# A minibinder for an arginine-rich phosphodiesterase site

An arginine on a loop of the target lies against the binder's first helix, pairing with acidic side chains while a tyrosine rests on it. The target is the RNA 2',3'-cyclic phosphodiesterase of Geomicrobium, and the binder is a three-helix design of 71 residues.

Target sequence: MATHYFFGIHVPKETRAMILANRELQTAILPFKKQTHPSDYHITLKFFGQLSDELRNELIQSASELANKLKPFMINVEGIETFGLRNAPRVLYVETKLNQSLAQLQTMIEDEAKRLGIAKETRPYTPHITVARRFNGQAFTLPKTQINDRLHVVDFRLYEVRPNFIPRYHTVSQFTLKG

Starting design: QTEEEEEAYDFLEEFMPNSKRQAREFIKRMYAEAVASGDPEKLREAKILMRVHNEYFAGEEDEDEDDGFDF

A model of the two together, with the target as the first chain:
Amino acid sequence: MATHYFFGIHVPKETRAMILANRELQTAILPFKKQTHPSDYHITLKFFGQLSDELRNELIQSASELANKLKPFMINVEGIETFGLRNAPRVLYVETKLNQSLAQLQTMIEDEAKRLGIAKETRPYTPHITVARRFNGQAFTLPKTQINDRLHVVDFRLYEVRPNFIPRYHTVSQFTLKG
Amino acid sequence: QTEEEEEAYDFLEEFMPNSKRQAREFIKRMYAEAVASGDPEKLREAKILMRVHNEYFAGEEDEDEDDGFDF
């Protein structure tokens, strides 16, 4: 079975605790087939799928150099939304707001990946923290709860996907923003 | 659901949760790259994703009805 990789932002324990403490959200995830384990909360920057060892090492080198050009920044974590059908969503997620700094990081990652022969994503980037997947209830109603927090982005990571493990997403490399 | 189909659902959820059309476009690109490379594991992965794509997005609007997979 081929190993999948992606760049992502780790969700720090303060934001994780806020998500876990929201009773309405924790109730809303129960009818889903899969709840994201709290140690796996993340914001995806770019998913690669399979990578050769050589391409993976080149991406690591590029990401390390990229991280030296960017300062740590804050993003807003506010809102709850879904992907998929309104009454039977595929994904329930916590919204993260795209700001200039996050857009810059994501664009630089896309540009470096393209330089290495990996096609750019053409769809708009929608940063988010998935909390549940595959609604399996009668009719979903979005919880009327408030989420409003700030997340300090100090690094990003190359993750390896390990199906059927907890944690599912293993950090292969960590790139501290030093800019 | 087979273990492979579960992994394909997980892949779609991790990568392309927000658009049936965009997921289809990406899978078409994956397939083309897999054929060009001759890598049998990439080809197999792309084919599994093709099979599960319509089920995963069942009941959702597709802005281009003619963009099914024609393999």

That arginine is Arg134, which forms a basic patch on the target with Lys34, Arg133 and Arg168. The binder also covers the target's Phe47 and reaches its His4, Gln50 and Arg90. Each trial makes a few replacements in the parent, the best design so far, and they are kept only if the variant outperforms it. All structures and effects on binding are computational calls from a structure prediction model, and none is measured.

## The loops and the third helix

Trial 1 evaluates P17L+E41Y, and the resulting binder is predicted to be looser than the parent. The binder's loop residue Pro17 lies against target Phe83 and makes a backbone hydrogen bond to target Arg90, whereas leucine only grazes target Val91. In helix 3, Tyr41 loses the glutamate's contact with target Ala2. Binder Asn18 also leaves Phe83, suggesting that the rigid proline helps shape this loop.

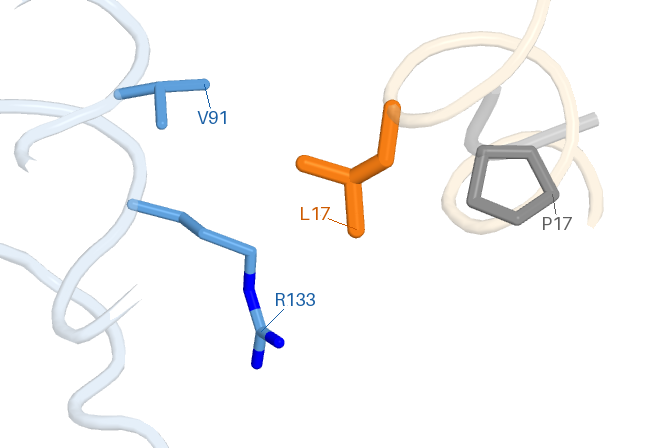
P17L near target Val91 and Arg133, with the old binder laid onto the new pose, the old side chain gray, the new one orange and target residues blue. Dashes in these pictures mark polar contacts in a single prediction; the text counts only contacts that most of the models share.

Trial 2, E45L+E60A, is a predicted regression from the parent. In the parent, Glu45 of helix 3 hydrogen-bonds to target His4 and Gln50, and loop residue Glu60 forms a salt bridge with target Arg90. Neither new side chain can make such bonds, but the variant cannot be placed reliably on the target, so its contacts are unknown.

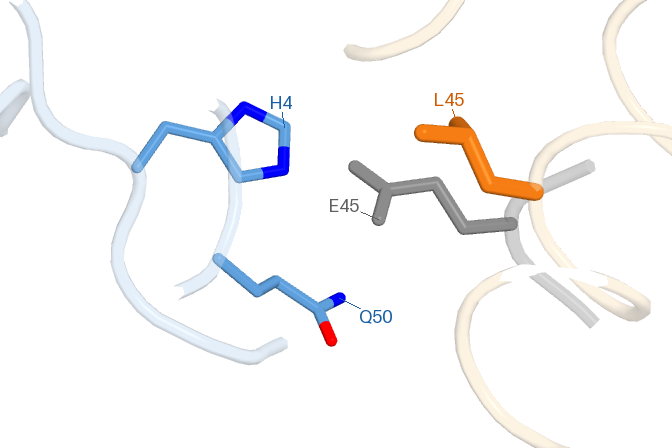
E45L with target His4 and Gln50.

In trial 3, the E13Q+Y56F variant shows poorer predicted binding. Glutamine in helix 1 still touches target Arg133 but lacks the charge that paired Glu13 with target Arg133 and Arg134. Phenylalanine in helix 3 stays against target Arg90, without the hydroxyl that hydrogen-bonded to it. Either polar loss could account for the decline.

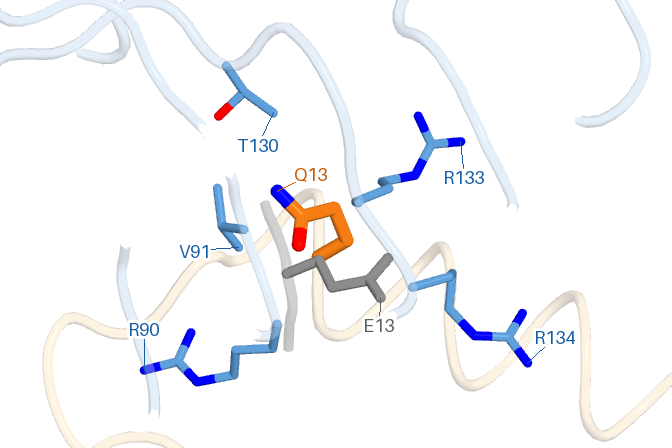
E13Q among target Arg90, Val91, Thr130, Arg133 and Arg134.

Trial 4 sets F11W+E60T against the parent, and the computed result is about equivalent, so the parent stays. Tryptophan in helix 1 keeps the phenylalanine's contacts with target His4 and Phe47 and adds a hydrogen bond to His4. Binder Thr60 gives up the salt bridge to target Arg90. A gain may offset a loss, or neither may matter much.

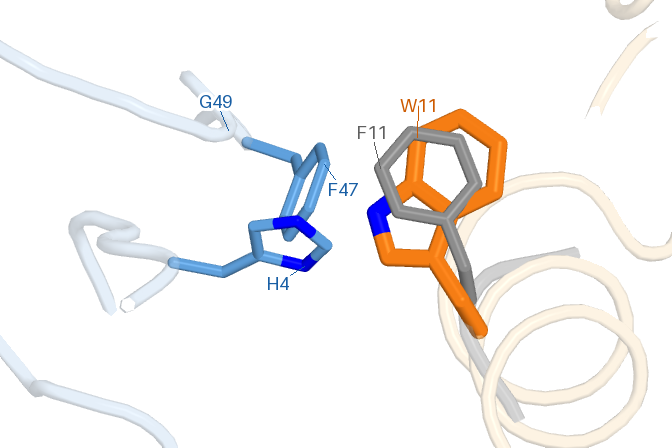
F11W beside target His4, Phe47 and Gly49.

## The first helix along Arg134

The Y9L+R29M mutant of trial 5 is expected to bind much as the parent does, and is not kept. Leucine takes over the tyrosine's contact with target Arg134, so an aromatic ring seems dispensable there. In helix 2, methionine only brushes target Ala119, where Arg29 rested.

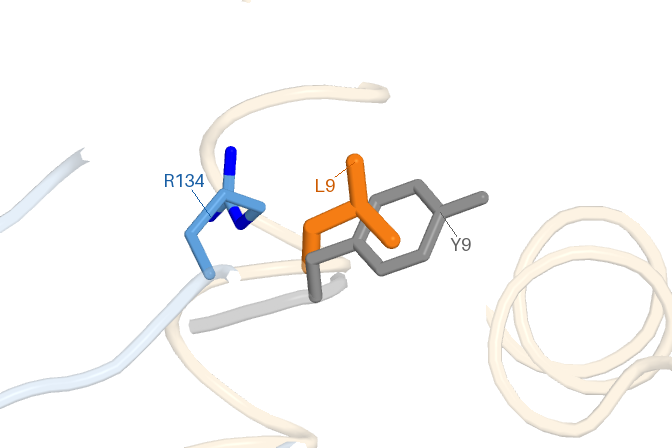
Y9L beside target Arg134.

Trial 6 evaluates E6D+E63D, and this binder is predicted to be tighter than the parent. Asp6 in helix 1 keeps the salt bridge to target Arg134, adds a backbone hydrogen bond to it and also pairs with target Lys34. The shorter acid may fit the basic patch better. Binder loop position 63 has no stable contact before or after, which makes Asp6 the likelier contributor, though the trial does not separate them. Both replacements are carried forward.

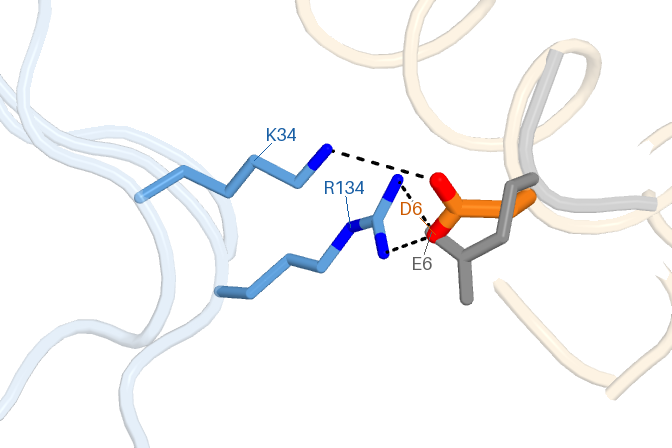
E6D with target Lys34 and Arg134.

Trial 7, Y9W+K42M, is a computed step back from the parent. Tryptophan still lies on target Arg134, while Met42 in helix 3 retains little of the lysine's contact with target Gln50. Binder Glu14 also loses a salt bridge to target Arg133, and binder Phe15 leaves target Phe6. The larger ring may shift helix 1.

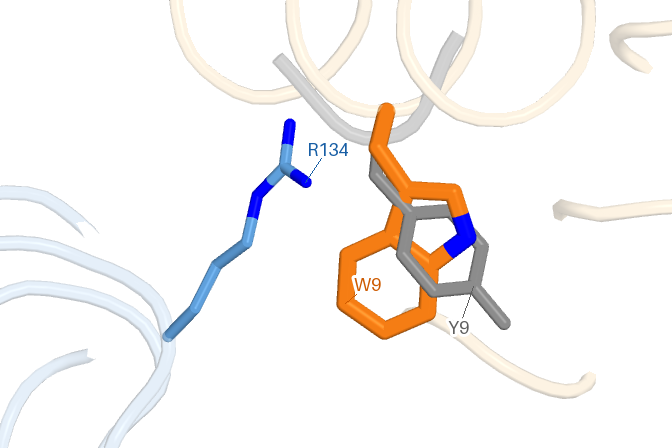
Y9W beside target Arg134.

In trial 8, the E4R+Y9F+S19D variant shows weaker modelled binding. Binder Arg4 loses a faint contact with target Met1, Phe9 stays on target Arg134, and loop residue Asp19 just reaches target Arg123. Binder Glu14 and Phe15 suffer the same losses as in trial 7, which these small local changes do not readily explain.

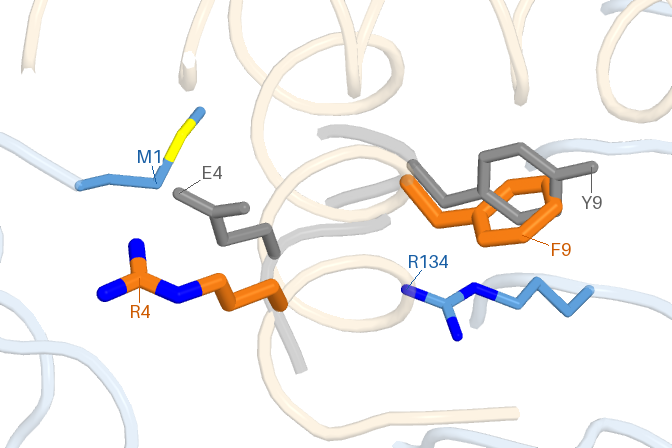
Y9F and E4R with target Met1 and Arg134.

## Around Arg133 and Arg90

Trial 9 compares E14D+N18H with the parent, and the prediction is worse. Asp14 in helix 1 keeps the bonds to target Arg168 and Tyr169 but loses target Arg133, plausibly because it is one methylene shorter. In the binder's loop, His18 gives up the asparagine's contact with target Phe83.

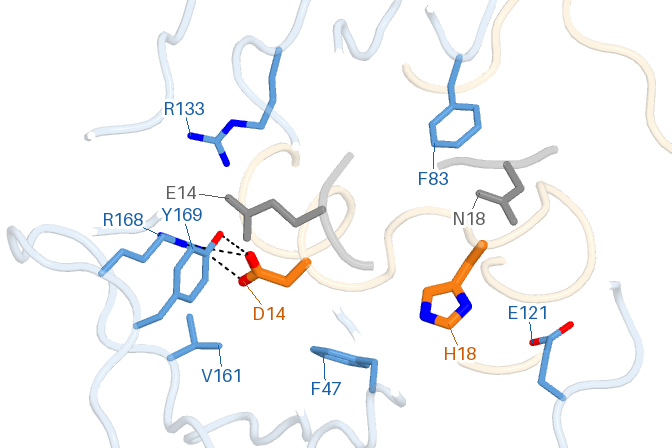
E14D and N18H amid target residues including Phe83, Arg133, Arg168 and Tyr169.

The E13D+F15W+E60V mutant of trial 10 is expected to bind less avidly than the parent. Binder Asp13 preserves the salt bridges to target Arg133 and Arg134. Trp15, at the end of helix 1, stays on target Phe6 and Phe47, trades Val161 for Thr44 and gains a backbone hydrogen bond to Arg123. Binder Phe26 loses target Phe47, perhaps through crowding, and binder Val60 cannot pair with target Arg90. The cost cannot be assigned to one replacement.

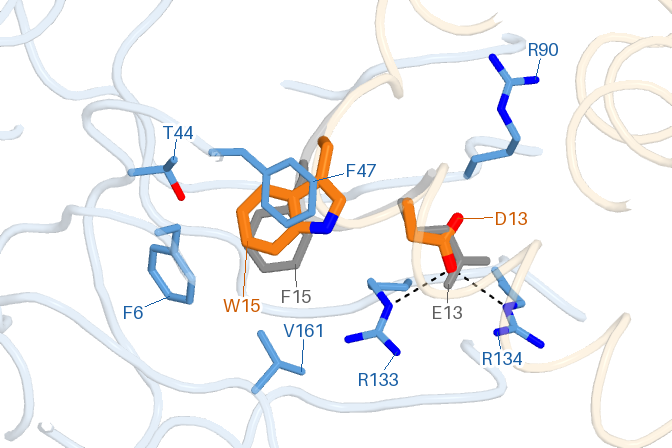
F15W and E13D with target residues including Phe6, Thr44, Phe47, Arg133 and Arg134.

Trial 11 evaluates Y9F+F57R, and the binder is predicted to be far looser than the parent. Phe9 keeps its contact with target Arg134. In helix 3, a ring lying on target Arg90 becomes a positive charge next to that arginine, and elsewhere binder Glu13 loses its salt bridge to Arg134. Repulsion is a plausible cause, since Y9F accompanies a smaller decline in trial 8.

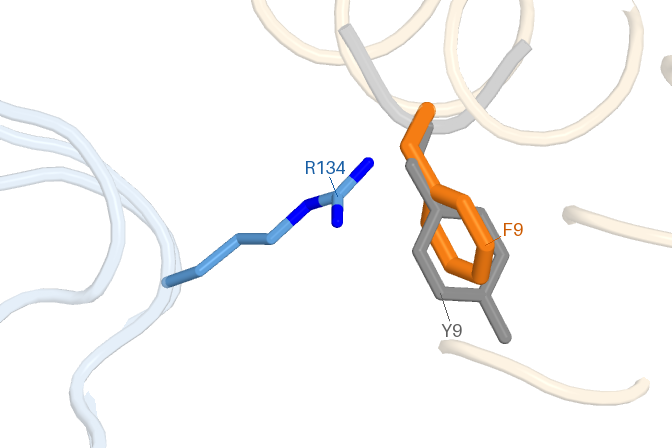
Y9F beside target Arg134.

## The first helix from His4 to the basic patch

Trial 12, E7Y+F11V, is a predicted regression. Binder Tyr7 reaches target His4 and Val161 but loses the glutamate's hydrogen bond to the backbone of target Met1. The smaller Val11 keeps target Phe47 and lets go of His4. Binder Glu14 also loses its salt bridge to target Arg168, so the tyrosine's new contacts may come at the expense of others.

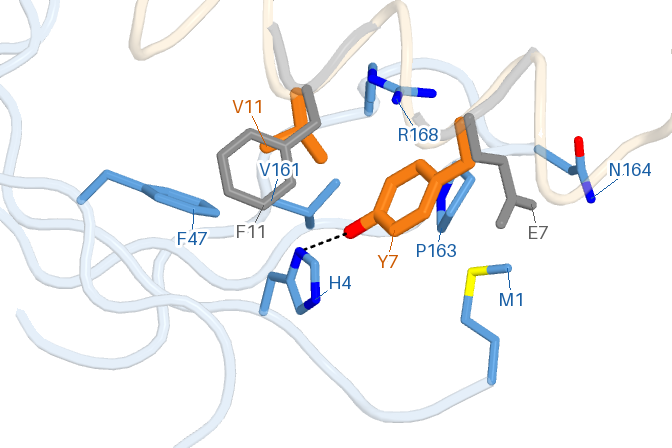
E7Y and F11V with target residues including Met1, His4, Phe47, Val161 and Pro163.

In trial 13, the Q1M+F11V+E13D variant shows far better predicted binding and becomes the parent. The binder's Met1 only skims target Arg134, as glutamine did. Val11 again keeps target Phe47 without His4, and Asp13 retains the salt bridges to target Arg133 and Arg134. These contacts do not explain so large a gain. Notice that F11V and E13D each appear earlier in a losing combination: a group's outcome is no verdict on each member.

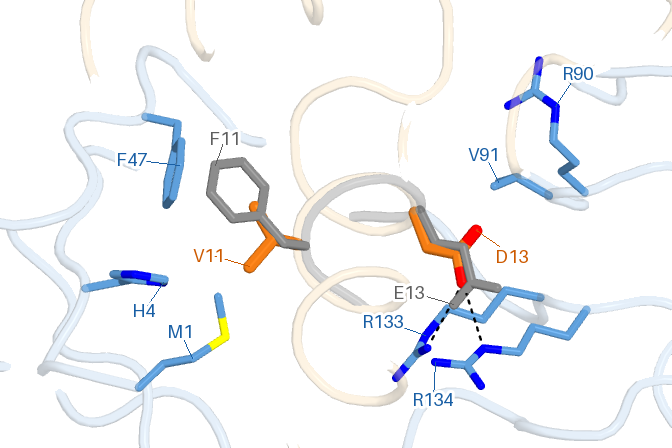
E13D and F11V with target residues including His4, Phe47, Arg133 and Arg134.

Trial 14 sets D10N+D13L against this parent, and the computed result is far worse. Binder Asp10 pairs with target Lys34, Arg133, Arg134 and Arg168, whereas the similarly sized asparagine merely rests on Arg168. Leu13 lies against target Arg90, Val91 and Arg133 but forms no salt bridge. Packing apparently cannot stand in for negative charge at this patch.

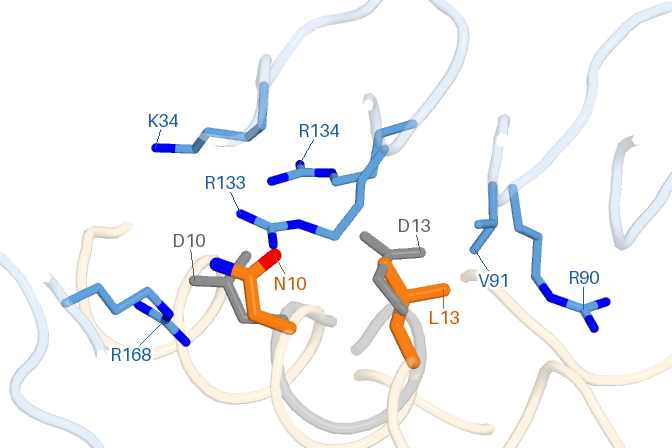
D10N and D13L among target Lys34, Arg90, Val91, Arg133, Arg134 and Arg168.

## The Gln50 edge, Phe47 and the binder's loop

The Q22F+E45S mutant of trial 15 is expected to bind less avidly than the parent. Phe22 in helix 2 stays against target Glu121 and Arg123 but loses the hydrogen bond to Glu121. Binder Ser45 seems too short to replace the glutamate's hydrogen bonds to target His4 and Gln50.

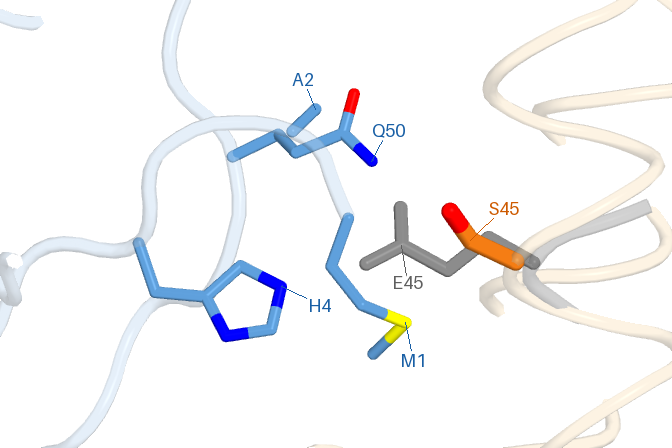
E45S with target Met1, Ala2, His4 and Gln50.

Trial 16 evaluates E14M+E45K, giving a binder predicted to be far looser than the parent. Met14 settles against target Phe6, Phe47 and Tyr169, but gives up salt bridges to Arg133 and Arg168 and the hydrogen bond to Tyr169. Binder Lys45 reverses the charge and loses the bonds to target His4 and Gln50. Again, added nonpolar contact seems a poor exchange for acidic groups.

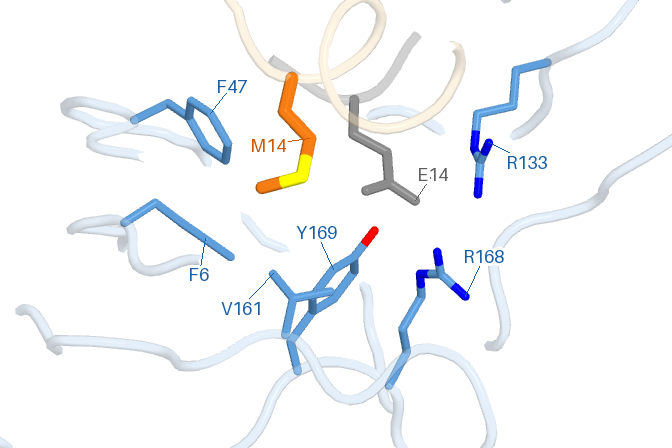
E14M among target Phe6, Phe47, Arg133, Val161, Arg168 and Tyr169.

Trial 17, M16F+K42M, is a predicted improvement, and both replacements are kept. Loop residue Phe16 touches target Phe47 as methionine did, and a ring may suit that aromatic neighbour better. Met42 maintains contact with target Gln50, while binder Glu3 gains a hydrogen bond to target Asn164 and binder Glu14 loses its bridge to target Arg168. K42M also appears in the decline of trial 7, but with a different parent and partner, so neither replacement earns sole credit.

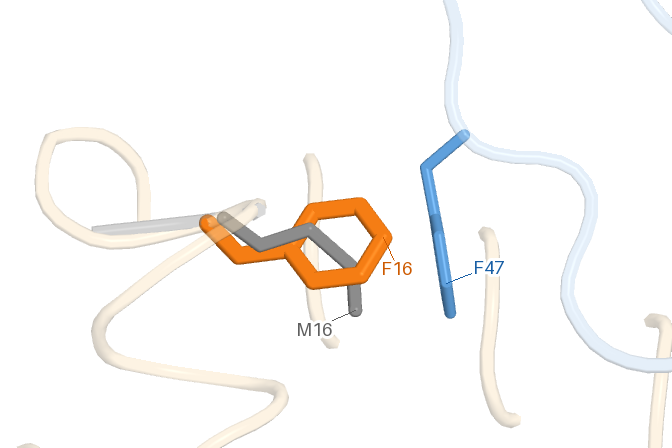
M16F beside target Phe47.

In trial 18, the N18H+V35K variant shows essentially unchanged predicted binding, and the parent stays. His18 remains on target Phe83 but loses the asparagine's hydrogen bond to target Thr126. Position 35 in helix 2 has no lasting target contact in either form. This tolerance hints that E14D is the costlier replacement in trial 9, although the parents differ.

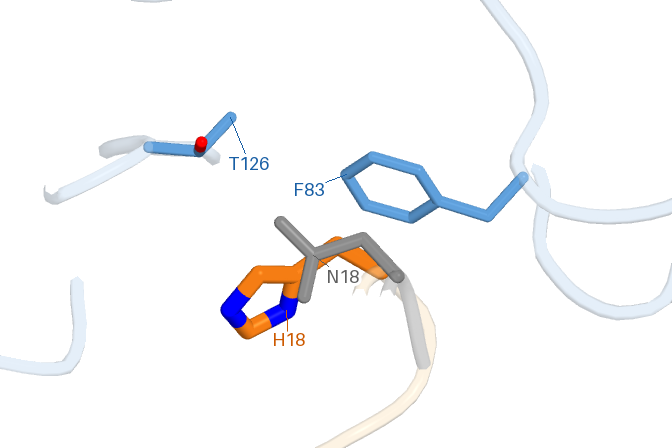
N18H with target Phe83 and Thr126.

## The whole interface

The best design comes from trial 17 and carries Q1M+E6D+F11V+E13D+M16F+K42M+E63D. Its interface is modelled with confidence, and it is predicted to bind far better than the starting design.

Final design: MTEEEDEAYDVLDEFFPNSKRQAREFIKRMYAEAVASGDPEMLREAKILMRVHNEYFAGEEDDDEDDGFDF

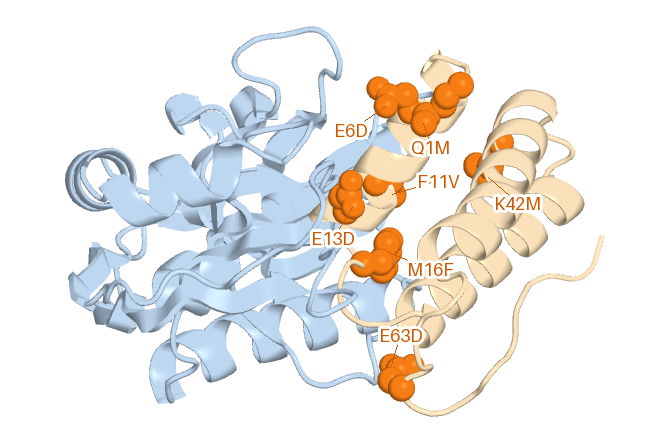
The final complex, with the target pale blue, the binder pale orange and side chains that differ from the start as orange spheres.

The predictions favor an acidic face on helix 1, directed at target Lys34, Arg133, Arg134 and Arg168. The preferred arrangement has aspartate at binder positions 6, 10 and 13, with the longer glutamate at 14 spanning target Arg133 and Tyr169. Beside it, they favor a nonpolar cluster around target Phe47, supplied by binder Val11, Phe15, Phe16 and Phe26, with Pro17 against target Phe83.

At the edges, the favored design keeps hydrogen bonds from binder Gln22 to target Glu121 and from binder Glu45 to target Gln50, and lays Tyr56 and Phe57 on target Arg90. Binder positions 9, 18, 29, 35 and 60 each accept at least one alternative in a variant with little predicted change.

Because the replacements come in groups, the warnings are inferences. The predictions argue against neutralizing the acids that face the basic patch, shortening Glu14, replacing Pro17 or Glu45, trading those acids' bonds for nonpolar bulk, and placing a positive charge beside target Arg90.